# Designing a minibinder against a Marinomonas YraN family protein

The target is a YraN family protein from Marinomonas: MQRKQAQTNDLPLKKTIGNQAEKLAKLFLENENLTFIENNFLCQFGEIDLIFTDSNSIIFVEVRYRSSKSRGSAAESITLSKQRKVSKSAQYWLKKQQLELSPIRFDAILFDGEVSINNLNWIKAIF

The starting binder is: EELNYELIAMLKYDNKRYFVWEVEDDDGEVSLELRDVDTEEEVSDEEAKEILSNFEQFKKFLQ

In silico complex, binder last:
């Protein structure tokens, strides 16, 4: 019981769990030897949570959090419509780069239940 | 004909930029199509083969 307990314990905003998931996903991918490029890219077609490179490809990463009550596969929840929006956002991001060749890949980081390494699932090439 | 398209790269060749799309037909055969980034027009198969031949990671599609 020697954890920090602030006397004025403000409840975190609803977005804090999402921010924690993205932060943990970023640290996890960096430990997997991917190089961070940017986060929270927003454009007129949508948004991309994390962008990394593994020295060969640009990797666009979707970070999702699910309660343990939800039993569906995150891959099954990615519709053709979502796939097209993410692809269009990636095209927009790529147009801004000065690269001779930019192979790309779309990955997902999924947390089933608590946001922790033990609940983290990295799905490579979801498209 | 129903096709599955996935964006797999952007490349620059001869001062033009191309999106590289992977296309899978109903028989499961995979091929690549190039589209000009600025005009959005599909590049002919002959020109696409010439462009792709300059990139090692795409040579397996040029057989």
């Amino acid at each position: 019981m020697q954890r920090k307990q602030a006397q004025t314990n403000d409840l975190p905003l609803k977005k804090t769990i999402g921010n924690q998931a993205e932060k943990l996903a970023k640290l996890f991918l960096e430990n997997e030897n991917l190089t961070f490029i940017e986060n929270n890219f927003l454009c007129q077609f949508g948004e991309i949570d994390l962008i990394f490179t593994d020295s060969n490809s640009i990797i666009f990463v979707e970070v999702r959090y699910r309660s343990s009550k939800s039993r569906g596969s995150a891959a099954e929840s990615i519709t053709l419509s979502k796939q097209r929006k993410v692809s269009k956002s990636a095209q927009y991001w790529l147009k801004k780069q000065q690269l001779e060749l930019s192979p790309i890949r779309f990955d997902a980081i999924l947390f089933d239940g608590e946001v922790s390494i033990n609940n983290l699932n990295w799905i490579k090439a979801i498209f | 004909e129903e096709l599955n398209y996935e964006l797999i790269a952007m490349l620059k060749y001869d001062n033009k930029r191309y999106f590289v799309w992977e296309v899978e037909d109903d028989d499961g055969e995979v091929s690549l199509e190039l589209r000009d980034v600025d005009t959005e027009e599909e590049v002919s198969d002959e020109e696409a083969k010439e462009i792709l031949s300059n990139f090692e990671q795409f040579k397996k599609f040029l057989q």

Every structure and effect described here is a computer prediction, not a measurement.

## The binder's first strand and its neighbours

The first mutant is L7R/A9D/R17L. In the binder's first strand, Leu7 rests against the target's Gln91 and Ile104, while Ala9 grazes target residues 102 to 104. Binder Arg17, in the second strand, hydrogen-bonds to the backbone of target Lys95. The combination is predicted to be strongly deleterious, and the model finds no reliable placement for it. Charges beside the target's nonpolar Ile104 may be costly, but so may losing the Arg17 hydrogen bond.

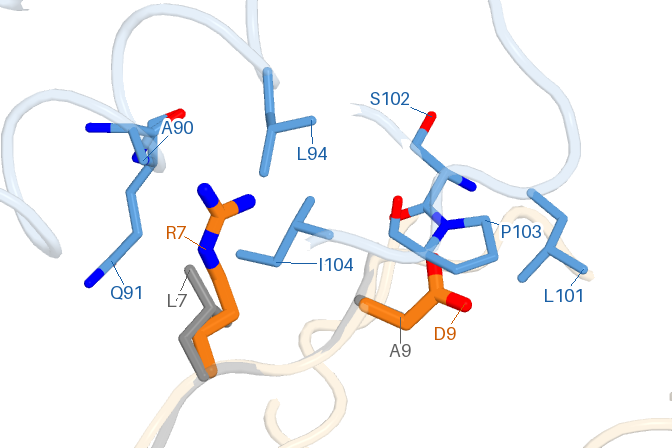
L7R and A9D overlaid on the earlier pose, with old side chains gray, new ones orange and target residues, including Gln91 and Ile104, blue. The close-ups each come from a single predicted structure, whose polar contacts are dashed; the text goes by what most predictions agree on, which may be fewer bonds.

L11N/Q57L/F58I also comes from the starting design. Binder Leu11 brushes the target's Glu100 and Leu101, and Gln57 and Phe58, in the binder's second helix, lean on that same leucine. This mutant is far less likely to bind, by the model. With no trustworthy pose, the contacts cannot say which substitution is responsible.

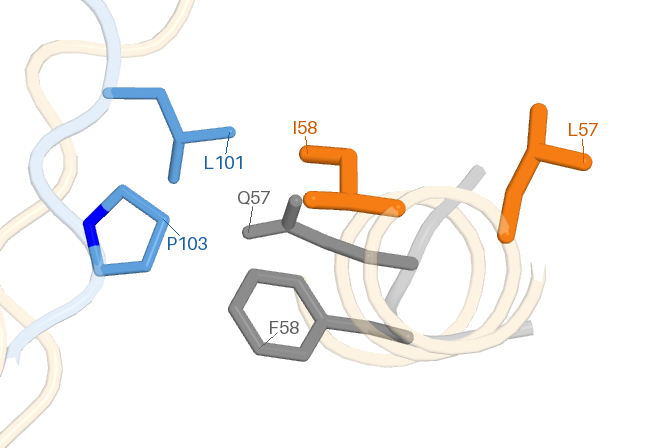
F58I and Q57L overlaid on the earlier pose, beside target Leu101 and Pro103.

L7I alone changes the binder leucine lying against target Gln91 and Ile104. It is predicted to be very harmful, and the binder's position becomes uncertain. Isoleucine is as large as leucine but branches closer to the backbone, so shape may matter here, at least in the starting sequence.

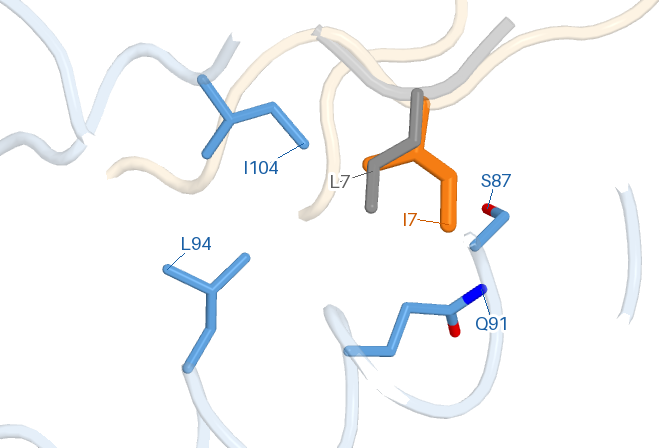
L7I overlaid on the earlier pose, near target Gln91, Leu94 and Ile104.

E6N replaces the adjacent binder glutamate, which sits against the target's last residue, Phe127. The substitution is predicted to be beneficial, and this mutant becomes the best design so far. Asn6 hydrogen-bonds to target Gln83. A neutral amide, able to both donate and accept hydrogen bonds, may suit this spot better than a negative charge near an aromatic ring.

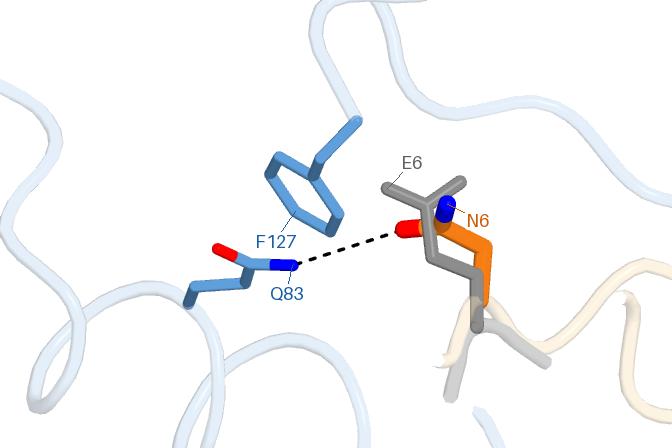
E6N with target Gln83 and Phe127.

L7I is now made with Asn6 in place, where binder Leu7 still contacts target Gln91 and Ile104. This time it is predicted to be neutral, and it is not kept. Ile7 retains both partners and reaches target Phe106, while binder Leu3 meets target Leu80. Extra contacts need not improve a design, and a substitution's effect can evidently depend on its neighbours.

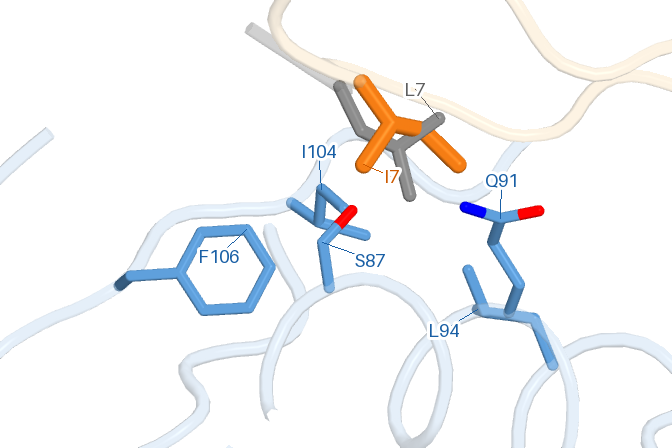
L7I among target Gln91, Ile104 and Phe106.

L7V/A9V/F19Y changes that same leucine, the lightly engaged Ala9, and binder Phe19, which lies across Gln91, Leu94 and Lys95 of the target's helix. By the model, the mutant is much less likely to bind, and no dependable complex emerges. Shorter reach at position 7, more bulk at 9 or an awkwardly buried hydroxyl at 19 could each contribute.

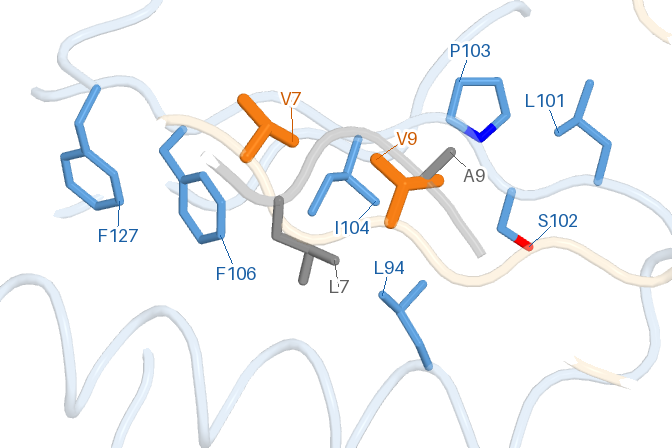
L7V and A9V overlaid on the earlier pose, near target Pro103, Ile104 and Phe106.

## The binder's second helix and sheet face

F58H alters the binder phenylalanine that presses on target Leu101. It is predicted to be harmful. His58 still touches Leu101, and binder Arg17 gains packing against target Lys95. The likely problem is the quality of the contact, since a smaller, more polar ring is a poorer partner for leucine. Phe58 stays.

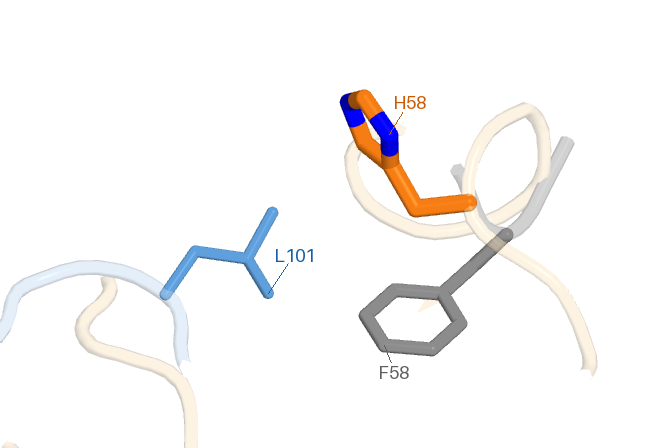
F58H beside target Leu101.

L7M/A9H/M10W returns to the binder's first strand. Leu7 and Ala9 flank target Ile104, while Met10 touches target Leu94 and pairs its backbone with target Ser102. The set is predicted to be highly deleterious, leaving no credible pose. Strands must come close to share backbone hydrogen bonds, and the new rings may get in the way, though neither is tested alone.

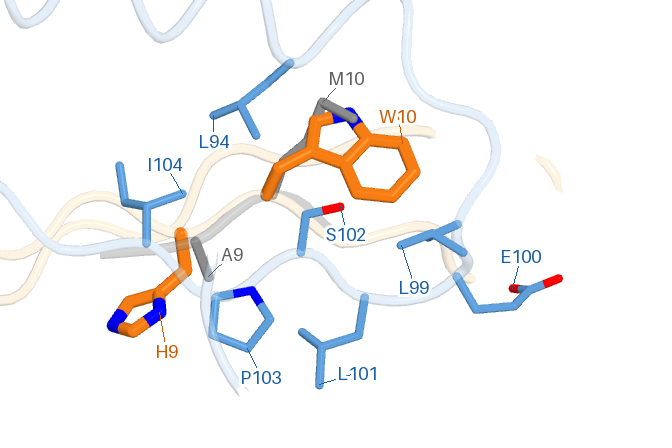
M10W and A9H overlaid on the earlier pose, near target Leu94, Leu99 and Ser102.

R17K exchanges the binder arginine that hydrogen-bonds to the backbone of target Lys95. The swap is predicted to be harmless but brings no gain, so Arg17 remains. Lys17 bonds to the backbones of target Lys95 and Gln97, suggesting that either long, positive side chain can do this job.

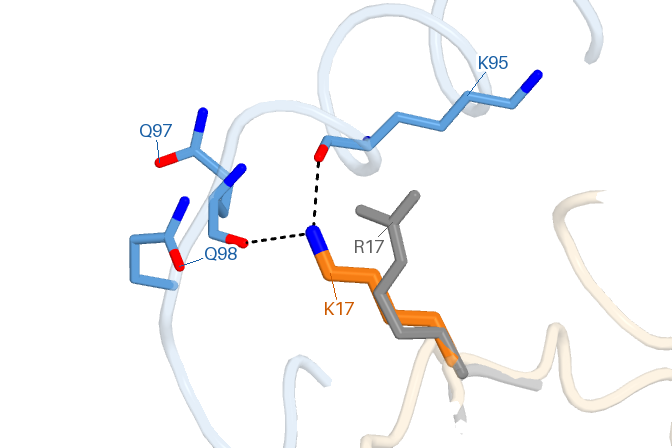
R17K with target Lys95, Gln97 and Gln98.

In N6H/A9H/W21Q, the binder gives up the asparagine bonded to target Gln83, the alanine skimming the target's strand and a tryptophan resting on target Gln91. The model rates this mutant far less likely to bind and cannot place it with confidence. Crowding at position 9 is again plausible, but so is the loss of either other contact.

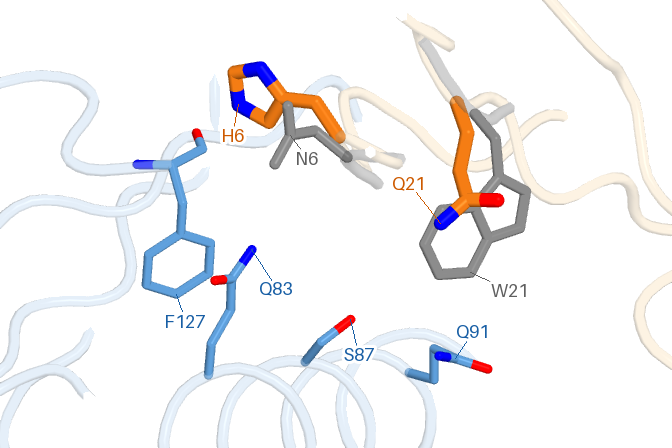
N6H and W21Q overlaid on the earlier pose, near target Gln83, Gln91 and Phe127.

Q57I changes a glutamine in the binder's second helix that lies against target Leu101. It is predicted to be helpful and joins E6N in the best design so far. Ile57 contacts both Leu101 and Pro103 of the target. These form a nonpolar patch, which a hydrocarbon side chain probably covers better than an amide does.

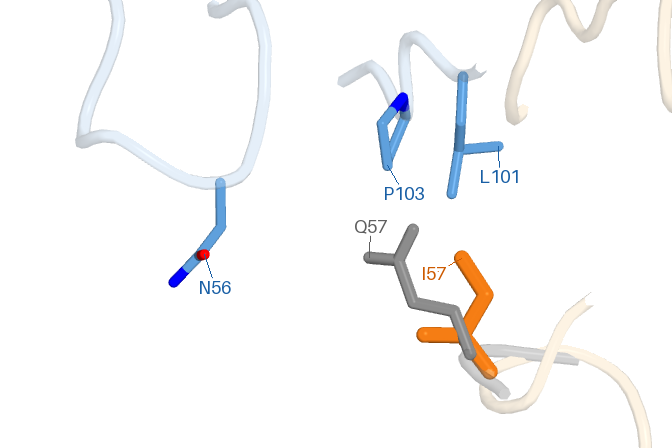
Q57I with target Asn56, Leu101 and Pro103.

N6L/A9I/F19Q follows. Binder Asn6 now only grazes target Gln83 and Phe127, Ala9 skims the target's strand, and Phe19 still covers target Gln91, Leu94 and Lys95. The substitutions are predicted to be severely harmful together, and the binding geometry is unresolved. Enlarging Ala9 may obstruct strand pairing, while removing the Phe19 ring may leave the target's helix poorly covered.

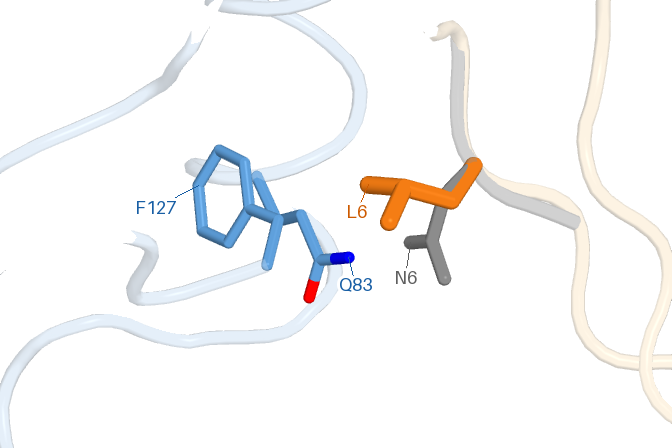
N6L overlaid on the earlier pose, beside target Gln83 and Phe127.

## The middle of the first strand and the periphery

L52I affects a leucine in the binder's first helix that has no consistent target partner. It is predicted to be neutral and is not carried forward. Ile52 finds no partner either, which probably explains the indifference.

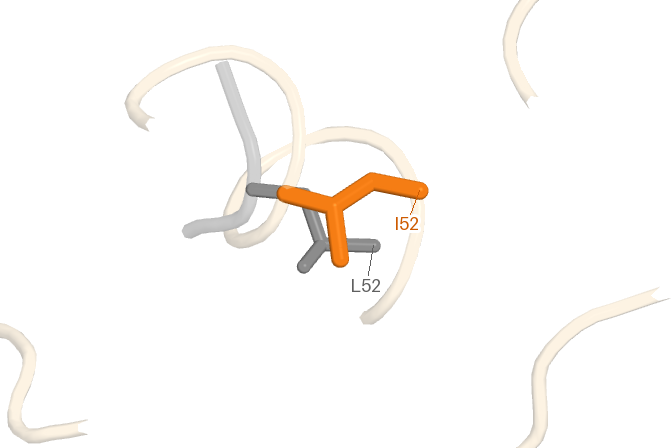
L52I, with no target residue near enough to draw.

E2N/M10F/E42I combines changes in two binder loops with one in the first strand. Glu2 brushes target Arg84, Met10 contacts target Leu94 and the Ser102 backbone, and Glu42 makes no lasting contact. The mutant is more likely to bind, by the model, and becomes the best design so far.

Phe10 keeps the methionine's contacts and adds target Leu99, while Asn2 and Ile42 do not engage the target. Binder Leu7 trades target Gln91 for Phe106, and binder Phe58 loses its packing on target Leu101. A phenyl ring against two leucines is an attractive explanation, but the removal of two negative charges could also matter.

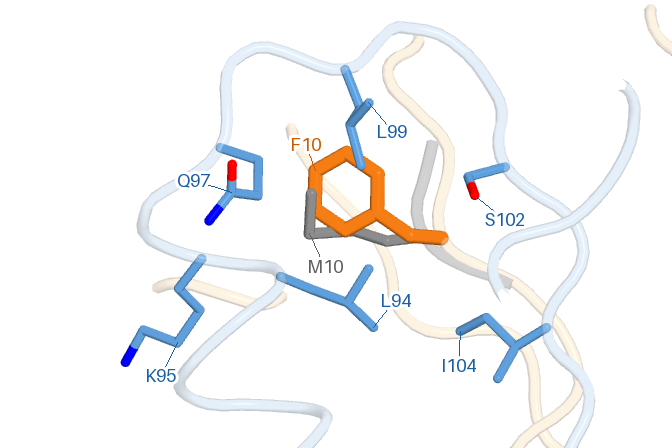
M10F among target Leu94, Leu99 and Ser102.

L11I/K16I/F61Y changes binder Leu11, lightly touching target Glu100 and Leu101, along with Lys16 and Phe61, which have no regular target contacts. The trio is predicted to be harmless, without improving the design, and is set aside. The new residues are as peripheral as the old ones. Binder Phe10 loses its packing against target Leu94, at no apparent net cost.

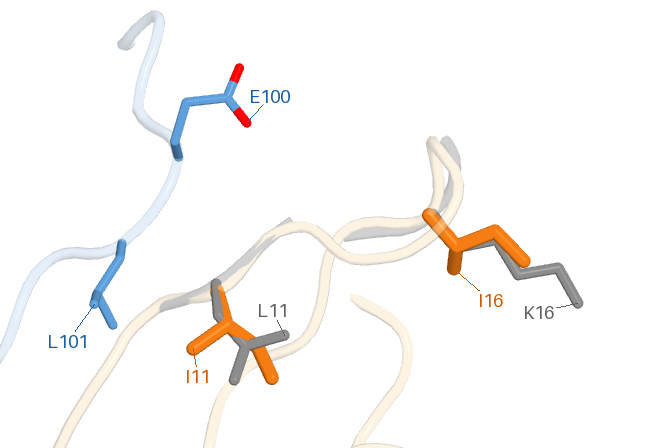
L11I and K16I with target Glu100 and Leu101.

## Binder position 7 and the target's strand

L7I is made again, in a design whose Leu7 rests on target Ile104 and Phe106. Here it is predicted to be strongly deleterious. Yet Ile7 keeps both partners and adds target Gln91, so the contacts do not explain the result.

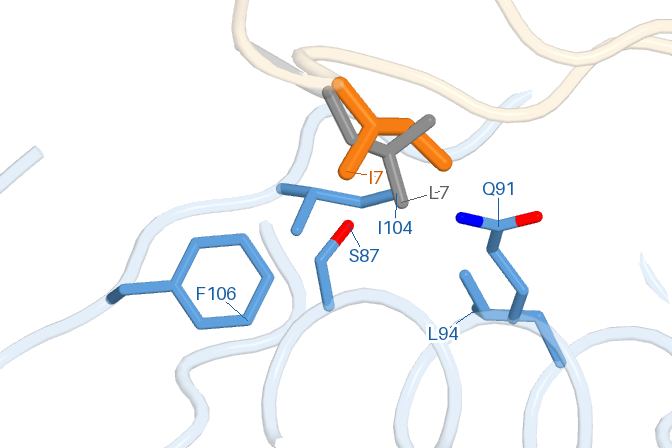
L7I near target Gln91, Ile104 and Phe106.

N4T/L7I/R17Y changes the same leucine together with binder Asn4, which has no stable target contact, and Arg17, still bonded to the backbone of target Lys95. The combination is predicted to be beneficial, and all three substitutions enter the best design so far.

Ile7 lies against target Ile104, Phe106 and Phe127 and forms a backbone hydrogen bond with Phe127. Tyr17 leans on target Lys95, while Thr4 stays unengaged. Elsewhere, binder Phe10 exchanges target Leu99 for Gln91 and Lys95, binder Phe19 exchanges target Leu94 for Ser87, and binder Lys12 stops packing against target Glu100. These shifts suggest that the binder settles differently on the target. Since L7I alone is predicted to harm the same parent, N4T, R17Y or both seem to provide the setting in which isoleucine fits.

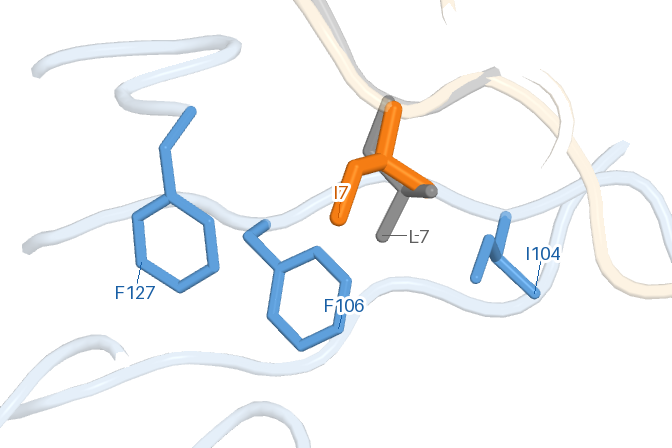
L7I with target Ile104, Phe106 and Phe127, the old binder overlaid on the new pose.

## The binder surface outside the contact area

D45E lengthens an acidic side chain in the binder's first helix that has no persistent target contact. It is predicted to be neutral and is not retained. Glu45 keeps the charge and also stays off the target, so there is probably little for the interface to sense.

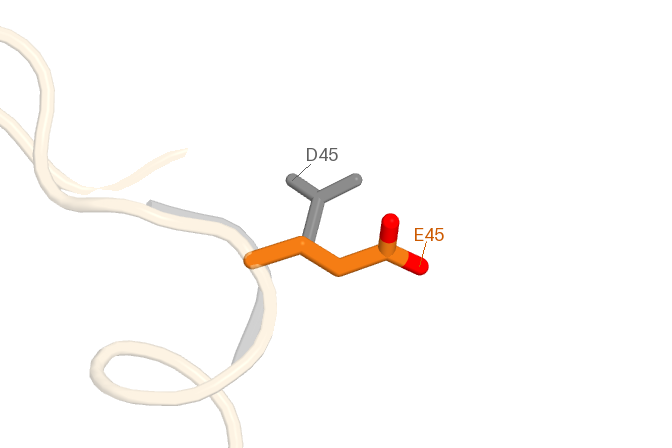
D45E, with no target residue within drawing range.

N15G/D36N/K49R alters a loop, the third strand and the first helix of the binder, all at positions without steady target partners. By the model, the mutant is about as likely to bind as its parent, which is kept. None of the new residues engages the target, the likely reason that so little changes.

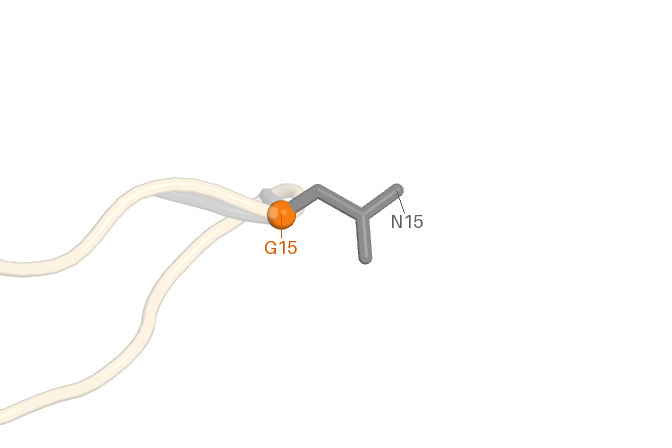
N15G, with no target residue close enough to show.

## The whole interface

The best design overall carries E2N/N4T/E6N/L7I/M10F/R17Y/E42I/Q57I and is far more likely to bind than the starting design, by the model. Its sequence is: ENLTYNIIAFLKYDNKYYFVWEVEDDDGEVSLELRDVDTEEIVSDEEAKEILSNFEIFKKFLQ

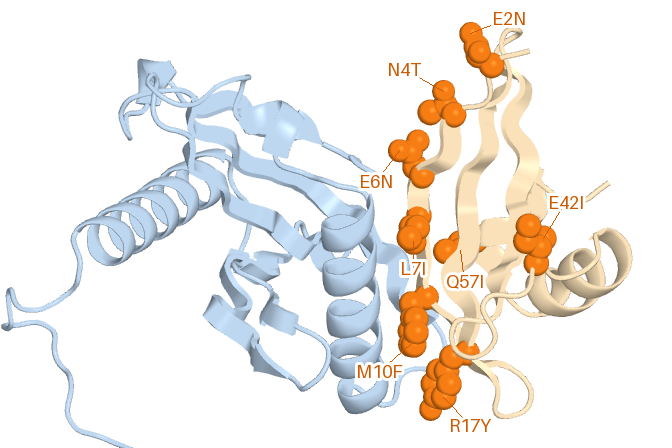
The final complex, with the target pale blue, the binder pale orange and side chains that differ from the start as orange spheres.

The predictions favor a binder whose first strand pairs with the target's backbone. Binder Ile7, Ile8, Phe10 and Lys12 hydrogen-bond in this way to target Phe127, Ile104, Ser102 and Glu100, respectively. At binder position 6, neutral asparagine is preferred to glutamate. Position 7 suits an aliphatic side chain against target Ile104 and Phe106, but the choice between leucine and isoleucine depends sharply on the surrounding sequence.

On the target's helix, the favored design places the aromatic Phe10, Tyr17 and Phe19, which together cover target Ser87, Gln91, Leu94 and Lys95, although no mutant isolates any of these rings. Binder Asp38 forms a salt bridge with target Lys95, and binder Glu40 with target Arg84 and Lys88, but neither position is varied. Around target Leu101, the predictions favor nonpolar cover from binder Phe55, Ile57 and Phe58, with single substitutions supporting the last two.

The predictions argue against histidine at binder position 58. More tentatively, they discourage enlarging Ala9, putting charge at position 7, or making Phe19 or Trp21 more polar, since those changes appear only in combinations predicted to be very harmful. Mutants confined to positions away from the target are predicted to make little difference.